Interviewer: The target is a bacterial acyl-CoA thioesterase, with this sequence: MIKVSDSYTEMTELVLPNDTNSLGNLLGGKLMFWIDICAAISAMRVTKIVCVTAGVDDLIFLAPIRLGDAVKLKAIVNRTFNSSLEVGVDVYAENMSTGEIRHSNSAYLTFVCVDKQGKPIPVPEVSPISPDEKRKFDGALHRREERLRKKEILQRQSS

The starting minibinder, 76 residues long, is: SEEDEFKETYEKMKKAAEKFLEKLKKGGNPYEPYIEVRSLFRDFVKNGVDETDELFKKILKLFLEVAELFEPYVER

Co-folded model of the target and the binder:
């Protein structure tokens, strides 16, 4: 049995001048790159194979992250499906001068597991234990259902 | 220049997305063009583009549109 907690992944990055724009704020592309890496590692802890990013939902930029902040990314697999899984990522910024910590971003990433020819590879099931894990597990299904509903609408419009 | 390289990456990404859509519409295997789109997106964001940049917004939108079509292809 694989618990969702077995996928927990944490990365810490220090925001350096080359990571920022002219206002001293962390570049959004750099943050997205870190999010994708952290989430991919979390997914691999469940799948034991490299998976491909196939979606980002609810990417929210809540507050700017500044030069000199320590950025902590926390990823966990919320739920697996047949050949895909959802990883939730939360991003925190610590002001190293004051110790203040802010929740700066969150996102949900979808990964698909395929072989070298693009053929689906089954992923193992995961079990949520805590109430928070169970809420995220149920939320992942709802988000997947919403994606499928949107794609059904788009297919009807494109025909 | 670096900005010219980013614009070239975006143009390559558009071409790969067109190949993806063509394969998908014809019932073919869109995997290789999807991976090309994904790889180009990753290369672009790795260099730390500002999220207020119009080019970043276009690249992100293009990737997400392609990805939304790839997930159900795999889950079939």
């Amino acid at each position: 049995m694989i618990k969702v907690s077995d996928s927990y992944t944490e990365m810490t990055e220090l925001v350096l001048p080359n990571d920022t724009n002219s206002l001293g704020n962390l570049l959004g592309g750099k943050l997205m790159f870190w999010i994708d890496i952290c989430a991919a590692i979390s997914a691999m802890r469940v799948t034991k194979i490299v998976c491909v990013t196939a979606g980002v939902d609810d990417l929210i930029f809540l507050a700017p992250i500044r030069l000199g902040d320590a950025v902590k990314l926390k990823a966990i697999v919320n739920r697996t499906f047949n050949s895909s899984l959802e990883v939730g990522v939360d991003v925190y910024a610590e002001n190293m001068s004051t110790g203040e910590i802010r929740h700066s971003n969150s996102a949900y990433l979808t990964f698909v597991c395929v072989d070298k020819q693009g053929k689906p590879i089954p992923v193992p099931e995961v079990s949520p234990i805590s109430p928070d894990e169970k809420r995220k597990f149920d939320g992942a299904l709802h988000r997947r259902e919403e994606r499928l509903r949107k794609k059904e609408i788009l297919q009807r419009q494109s025909s | 220049s670096e900005e010219d390289e980013f614009k070239e990456t975006y143009e390559k990404m558009k071409k790969a997305a067109e190949k993806f859509l063509e394969k998908l519409k014809k019932g073919g295997n869109p995997y290789e063009p999807y991976i090309e789109v994904r790889s180009l997106f990753r290369d672009f964001v790795k260099n730390g583009v500002d999220e207020t940049d119009e080019l970043f917004k276009k690249i992100l939108k293009l990737f997400l549109e392609v990805a939304e079509l790839f997930e159900p292809y795999v889950e079939r």

Where do they meet?

Designer: The binder's second and third helices cover target strand residues V52 to V56, T110 and V112. They also reach target helices around M32 and R144, and nearby loops. All structures and outcomes here are computed, not measured.

Interviewer: The first candidate changes R to L at position 38, in helix 2. The arginine forms a salt bridge with target D36, packs against V52 and T53, and hydrogen-bonds to T53. Is that an upgrade?

Designer: Yes, a predicted upgrade, and it becomes the reference, the design to beat. Leucine only grazes those strand residues, while binder R42 gains a hydrogen bond to T53. R42 already pairs with D36, so a second arginine may be unnecessary.

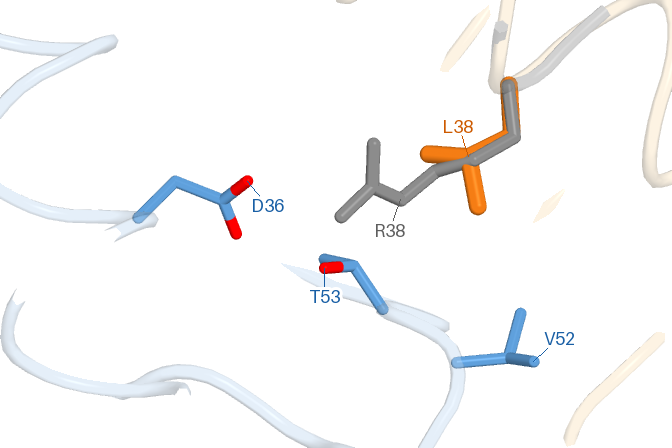
R to L at position 38 near target D36, V52 and T53, with the old side chain gray, the new orange and target residues blue. Each close-up shows one of several predicted models, with close polar atoms joined by dashes; a bond that most other predictions lack is treated as absent in the text.

Interviewer: Y to W at position 31, in helix 2, replaces a ring lying against target V114, Q117 and G118. Does the grip weaken or strengthen?

Designer: Neither, in the model, so tyrosine stays. Tryptophan adds target V52 and a hydrogen bond to the K116 backbone, but binder Y34 and I35 lose V52. The gains and losses may cancel.

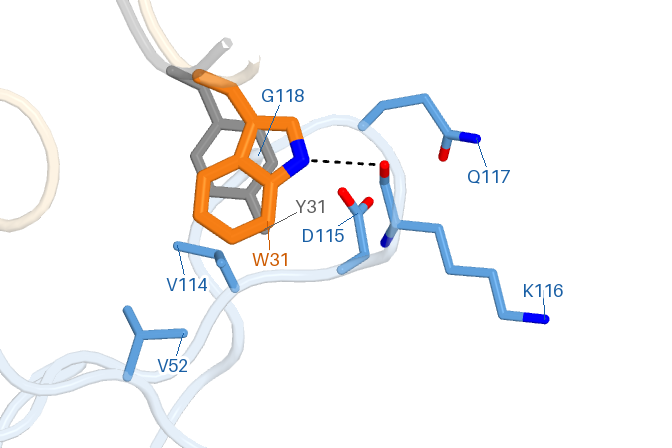
Y to W at position 31, with target V52 and V114 to G118.

Interviewer: Now E to R at position 75, ending helix 3. Glutamate hydrogen-bonds to target S83 and S84 and pairs with R144. Does the binder hold more or less avidly?

Designer: Far less avidly, by prediction. Arginine touches target L148 and R144, but loses the serine bonds and probably turns attraction to R144 into repulsion.

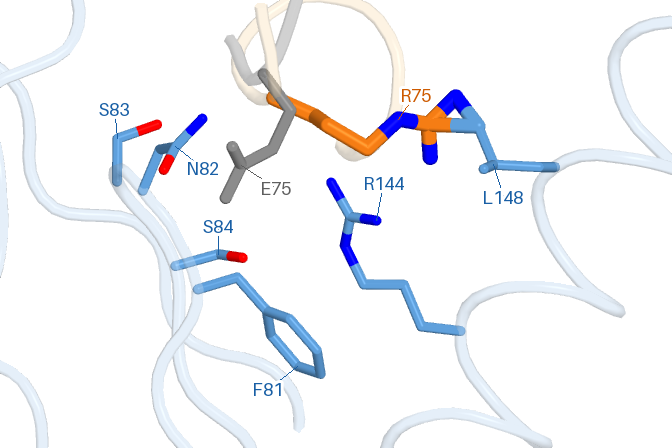
E to R at position 75, with target S83, S84, R144 and L148.

Interviewer: Take N to Y at position 29 and E to I at 51. These loop residues hydrogen-bond to the backbones of target Q117 and G28, respectively. Is binding better, or not?

Designer: It is predicted to be much worse. Tyrosine bonds to target G118 instead, isoleucine finds no stable contact, and binder V49 and D50 lose hydrogen bonds. A disturbed loop may contribute, but neither mutation can be singled out.

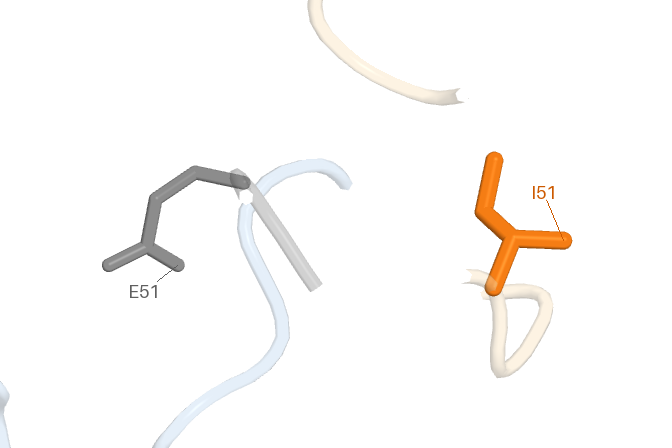
E to I at position 51, with the old binder laid onto the new pose and no target residue close enough to draw.

Interviewer: Consider N to L at position 29, V to A at 45, K to R at 46 and D to G at 50. The originals contact target Q117; G29, M32 and F33; K30 and F33; and N21, respectively. Does this favour binding?

Designer: The prediction strongly disfavours it. No reliable bound arrangement emerges, so contacts cannot identify the cause.

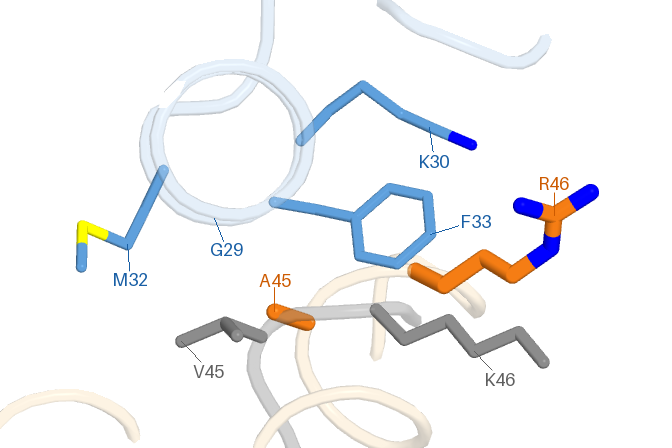
V to A at position 45 and K to R at 46, with target G29, K30, M32 and F33.

Interviewer: V to L at position 49 alters a loop residue whose backbone hydrogen-bonds to target G29. Your verdict?

Designer: Neutral, as computed, and valine stays. Leucine keeps that bond, presumably because it needs only the backbone.

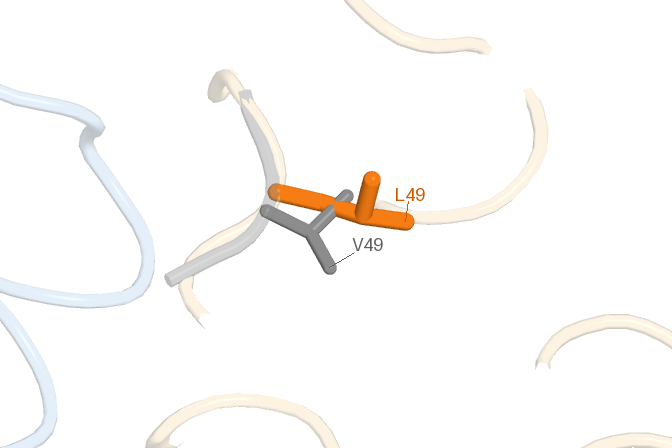
V to L at position 49, with no target residue near enough to show.

Interviewer: What about N to H at position 29, G to F at 48, L to F at 64 and E to Y at 68? N29 bonds to target Q117 and L64 rests on V56, while G48 skims L27, G29 and K30, and E68 skims A54 and K151. An upgrade?

Designer: No, a large predicted downgrade, with no trustworthy placement. The added rings might crowd the interface, but that is conjecture.

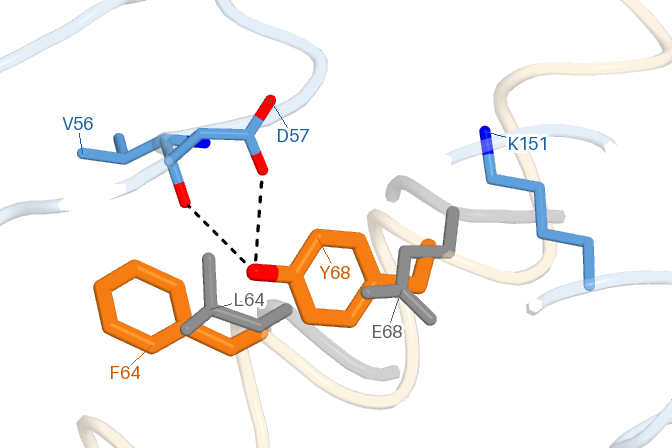
E to Y at position 68 and L to F at 64, with target V56, D57 and K151.

Interviewer: In helix 3, take E to F at position 71 and P to N at 72. Glutamate touches target T110 and pairs with R144 and R147, while proline meets L148 and K151. A weaker or stronger grip?

Designer: Stronger in the model, and both enter the reference. Phenylalanine lies against target T110 and R147, and asparagine against K151. A ring can cover arginine's flat face, and removing proline may ease the helix, though their shares are unknown.

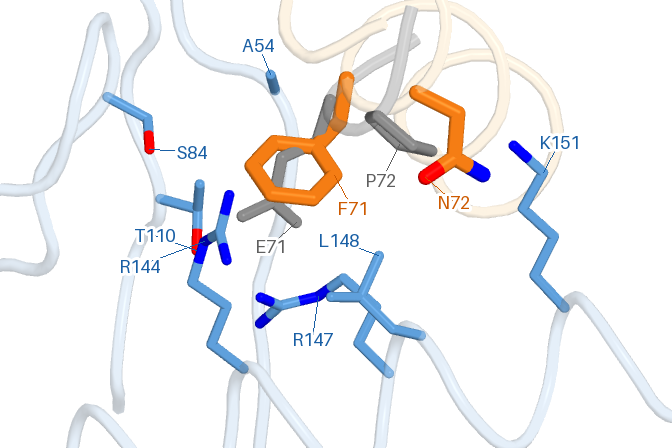
E to F at position 71 and P to N at 72, with target T110, R144, R147, L148 and K151.

Interviewer: Next come F to I at position 56, F to N at 63, Y to M at 73 and E to Q at 75. F56 covers target G29 and M32, F63 and Y73 brush T53 and G118, and E75 pairs with R144. More or less avid?

Designer: Much less, the model suggests, and it cannot place the binder confidently. Losing three rings and a charge leaves several possible causes.

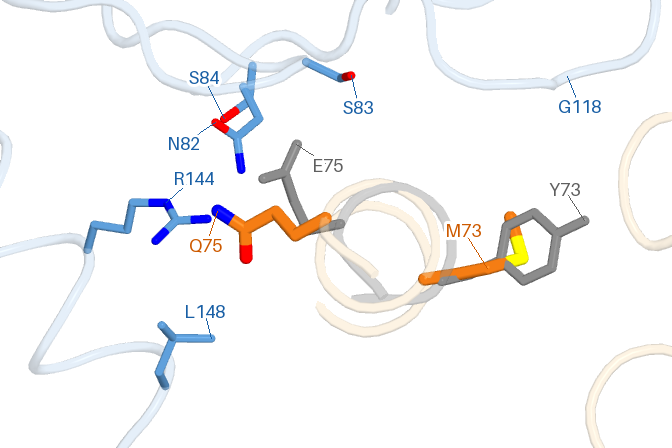
E to Q at position 75 and Y to M at 73, overlaid on the earlier pose, with target S83, S84, G118 and R144.

Interviewer: Suppose F to Y at position 41, D to E at 50, F to L at 56 and E to R at 75. Both phenylalanines touch target M32, F56 also meets G29, D50 bonds to N21, and E75 pairs with R144. Better or not?

Designer: Predicted binding is worse. Tyrosine keeps target M32 and glutamate touches N21, but leucine loses steady contact and arginine sits near positively charged K151. The charge reversal is a likely contributor, given its effect alone.

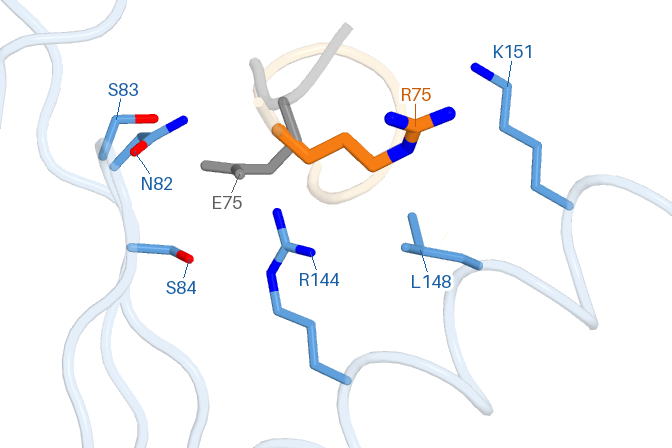
E to R at position 75, with target R144, L148 and K151.

Interviewer: Take F to M at position 41, V to I at 49, L to K at 60 and E to Y at 75. F41 and L60 touch target M32, V49 bonds to G29, and E75 pairs with R144. Favourable or unfavourable?

Designer: Strongly unfavourable, as modelled, with no dependable pose. Losing the salt bridge or putting lysine beside methionine could each matter.

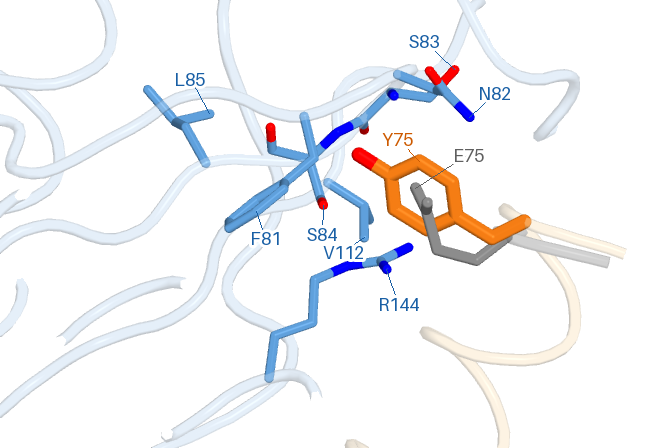
E to Y at position 75, overlaid on the earlier pose, with target S83, S84 and R144.

Interviewer: E to L at position 68 replaces a helix 3 residue resting against target R147. The verdict?

Designer: Neutral by prediction, so the reference stands. Leucine also reaches target K150 and K151, but extra packing may only offset losing an acid among positive charges.

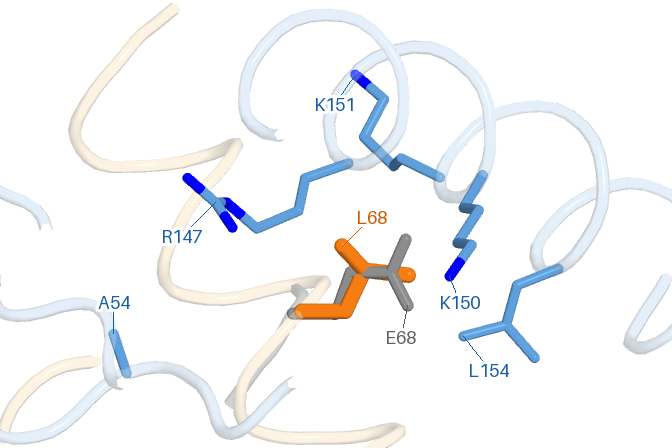
E to L at position 68, with target R147, K150 and K151.

Interviewer: Now combine E to L at position 68 with V to A at 45, E to V at 51 and Y to W at 73. E68 touches target R147, V45 contacts G29, K30, M32 and F33, E51 bonds to G28, and Y73 grazes G118. An upgrade?

Designer: Yes, a computed upgrade, and all four carry forward. Leucine meets target R147, K150 and L154, and tryptophan settles on G118. Alanine keeps only G29, and valine just brushes L27. Since the leucine alone is neutral, the gain probably involves the others, perhaps tryptophan lying against glycine's exposed backbone.

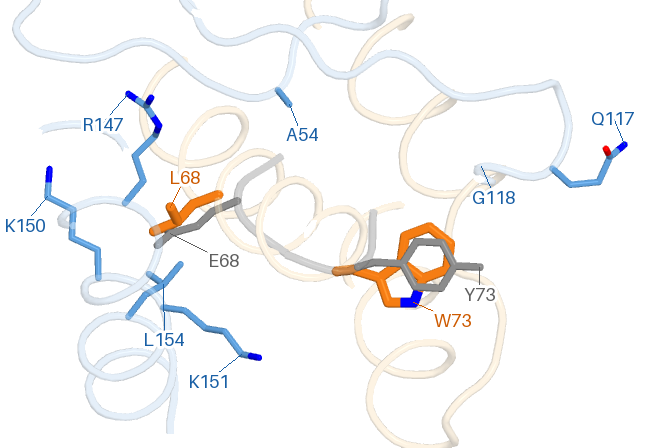
E to L at position 68 and Y to W at 73, with target G118, R147, K150 and L154.

Interviewer: In helix 3, L to F at position 60 and E to H at 65 replace residues barely reaching target L59 and L154. How does the grip respond?

Designer: The modelled grip is essentially unchanged, so neither is kept. Phenylalanine packs against target M32, V56 and L59, and histidine against L154. The contacts don't explain why nothing is gained.

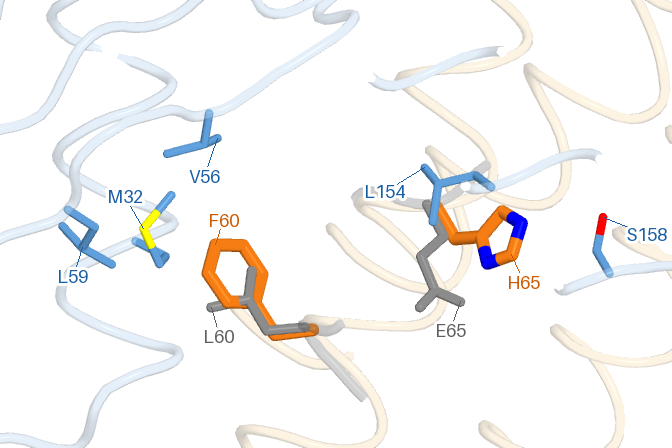
L to F at position 60 and E to H at 65, with target M32, V56, L59 and L154.

Interviewer: Consider A to L at position 45 and N to L at 72. Alanine touches target G29, while asparagine bonds to the R147 backbone and meets L148 and K151. More or less avid?

Designer: Apparently neither, by prediction, and the reference holds. L45 adds target M32 and F33, while L72 retains only K151, so one may offset the other.

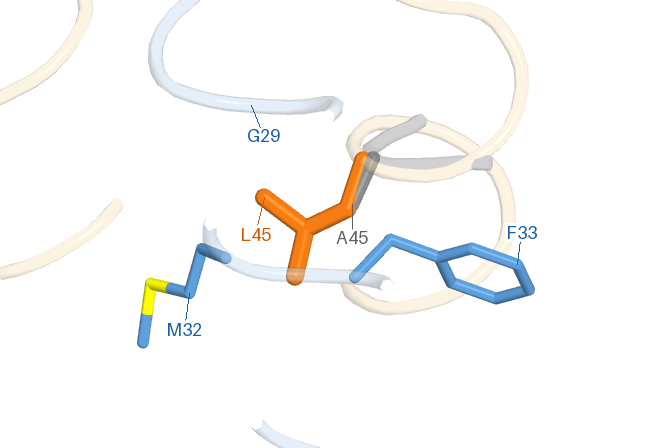
A to L at position 45, with target G29, M32 and F33.

Interviewer: Take L to A at position 64 and A to M at 67, helix 3 residues resting on target V56 and A54, respectively. Is binding better?

Designer: No, it is predicted to be worse. Methionine spans target A54, G55 and V56, while alanine loses steady contact. Shifting bulk along the strand may spoil the fit, though either mutation could be responsible.

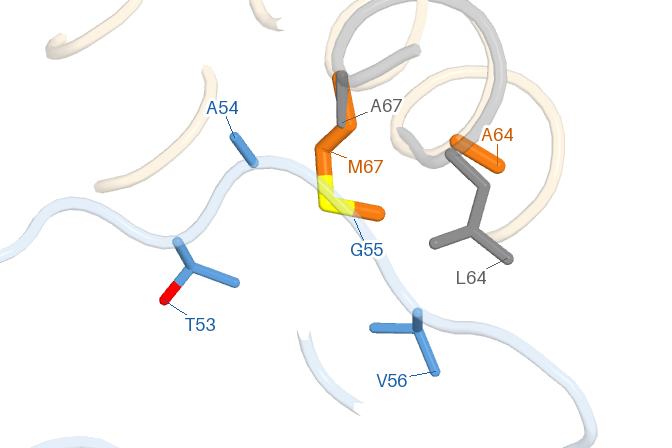
A to M at position 67 and L to A at 64, with target T53 to V56.

Interviewer: Which design is best overall?

Designer: The one carrying L38, A45, V51, L68, F71, N72 and W73. It has a confidently modelled interface and far better predicted binding than the start: SEEDEFKETYEKMKKAAEKFLEKLKKGGNPYEPYIEVLSLFRDFAKNGVDVTDELFKKILKLFLEVALLFFNWVER

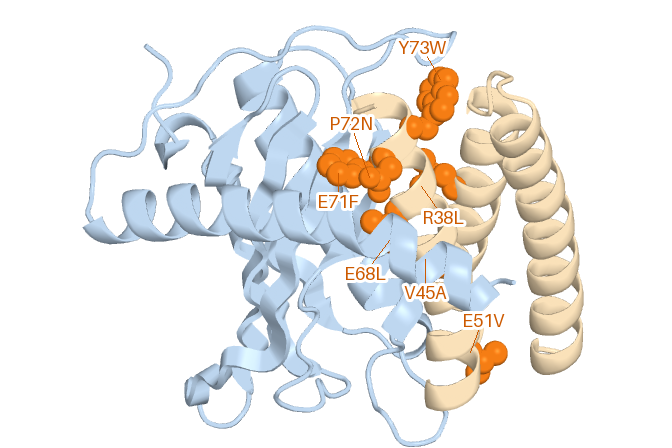
The final complex, with the target pale blue, the binder pale orange and side chains differing from the start as orange spheres.

Interviewer: What does this target want from a binder?

Designer: The predictions favour a mostly nonpolar face with a few polar anchors. Binder Y31, Y34, I35, L64, A67, F70 and V74 cover the target's strands and adjoining loop, and F56 covers G29 and M32. Binder R42 pairs with target D36, with leucine preferred to arginine at 38. E75 supplies an acid for target R144. Rings at 71 and 73 and asparagine at 72 are favoured, though only as parts of combinations.

Avoid a positive charge at 75. Be cautious about replacing N29, F56 or L64, since every combination doing so fares worse. Extra bulk at 31, 49 or 60 brings no predicted gain in these candidates, even when it adds contacts.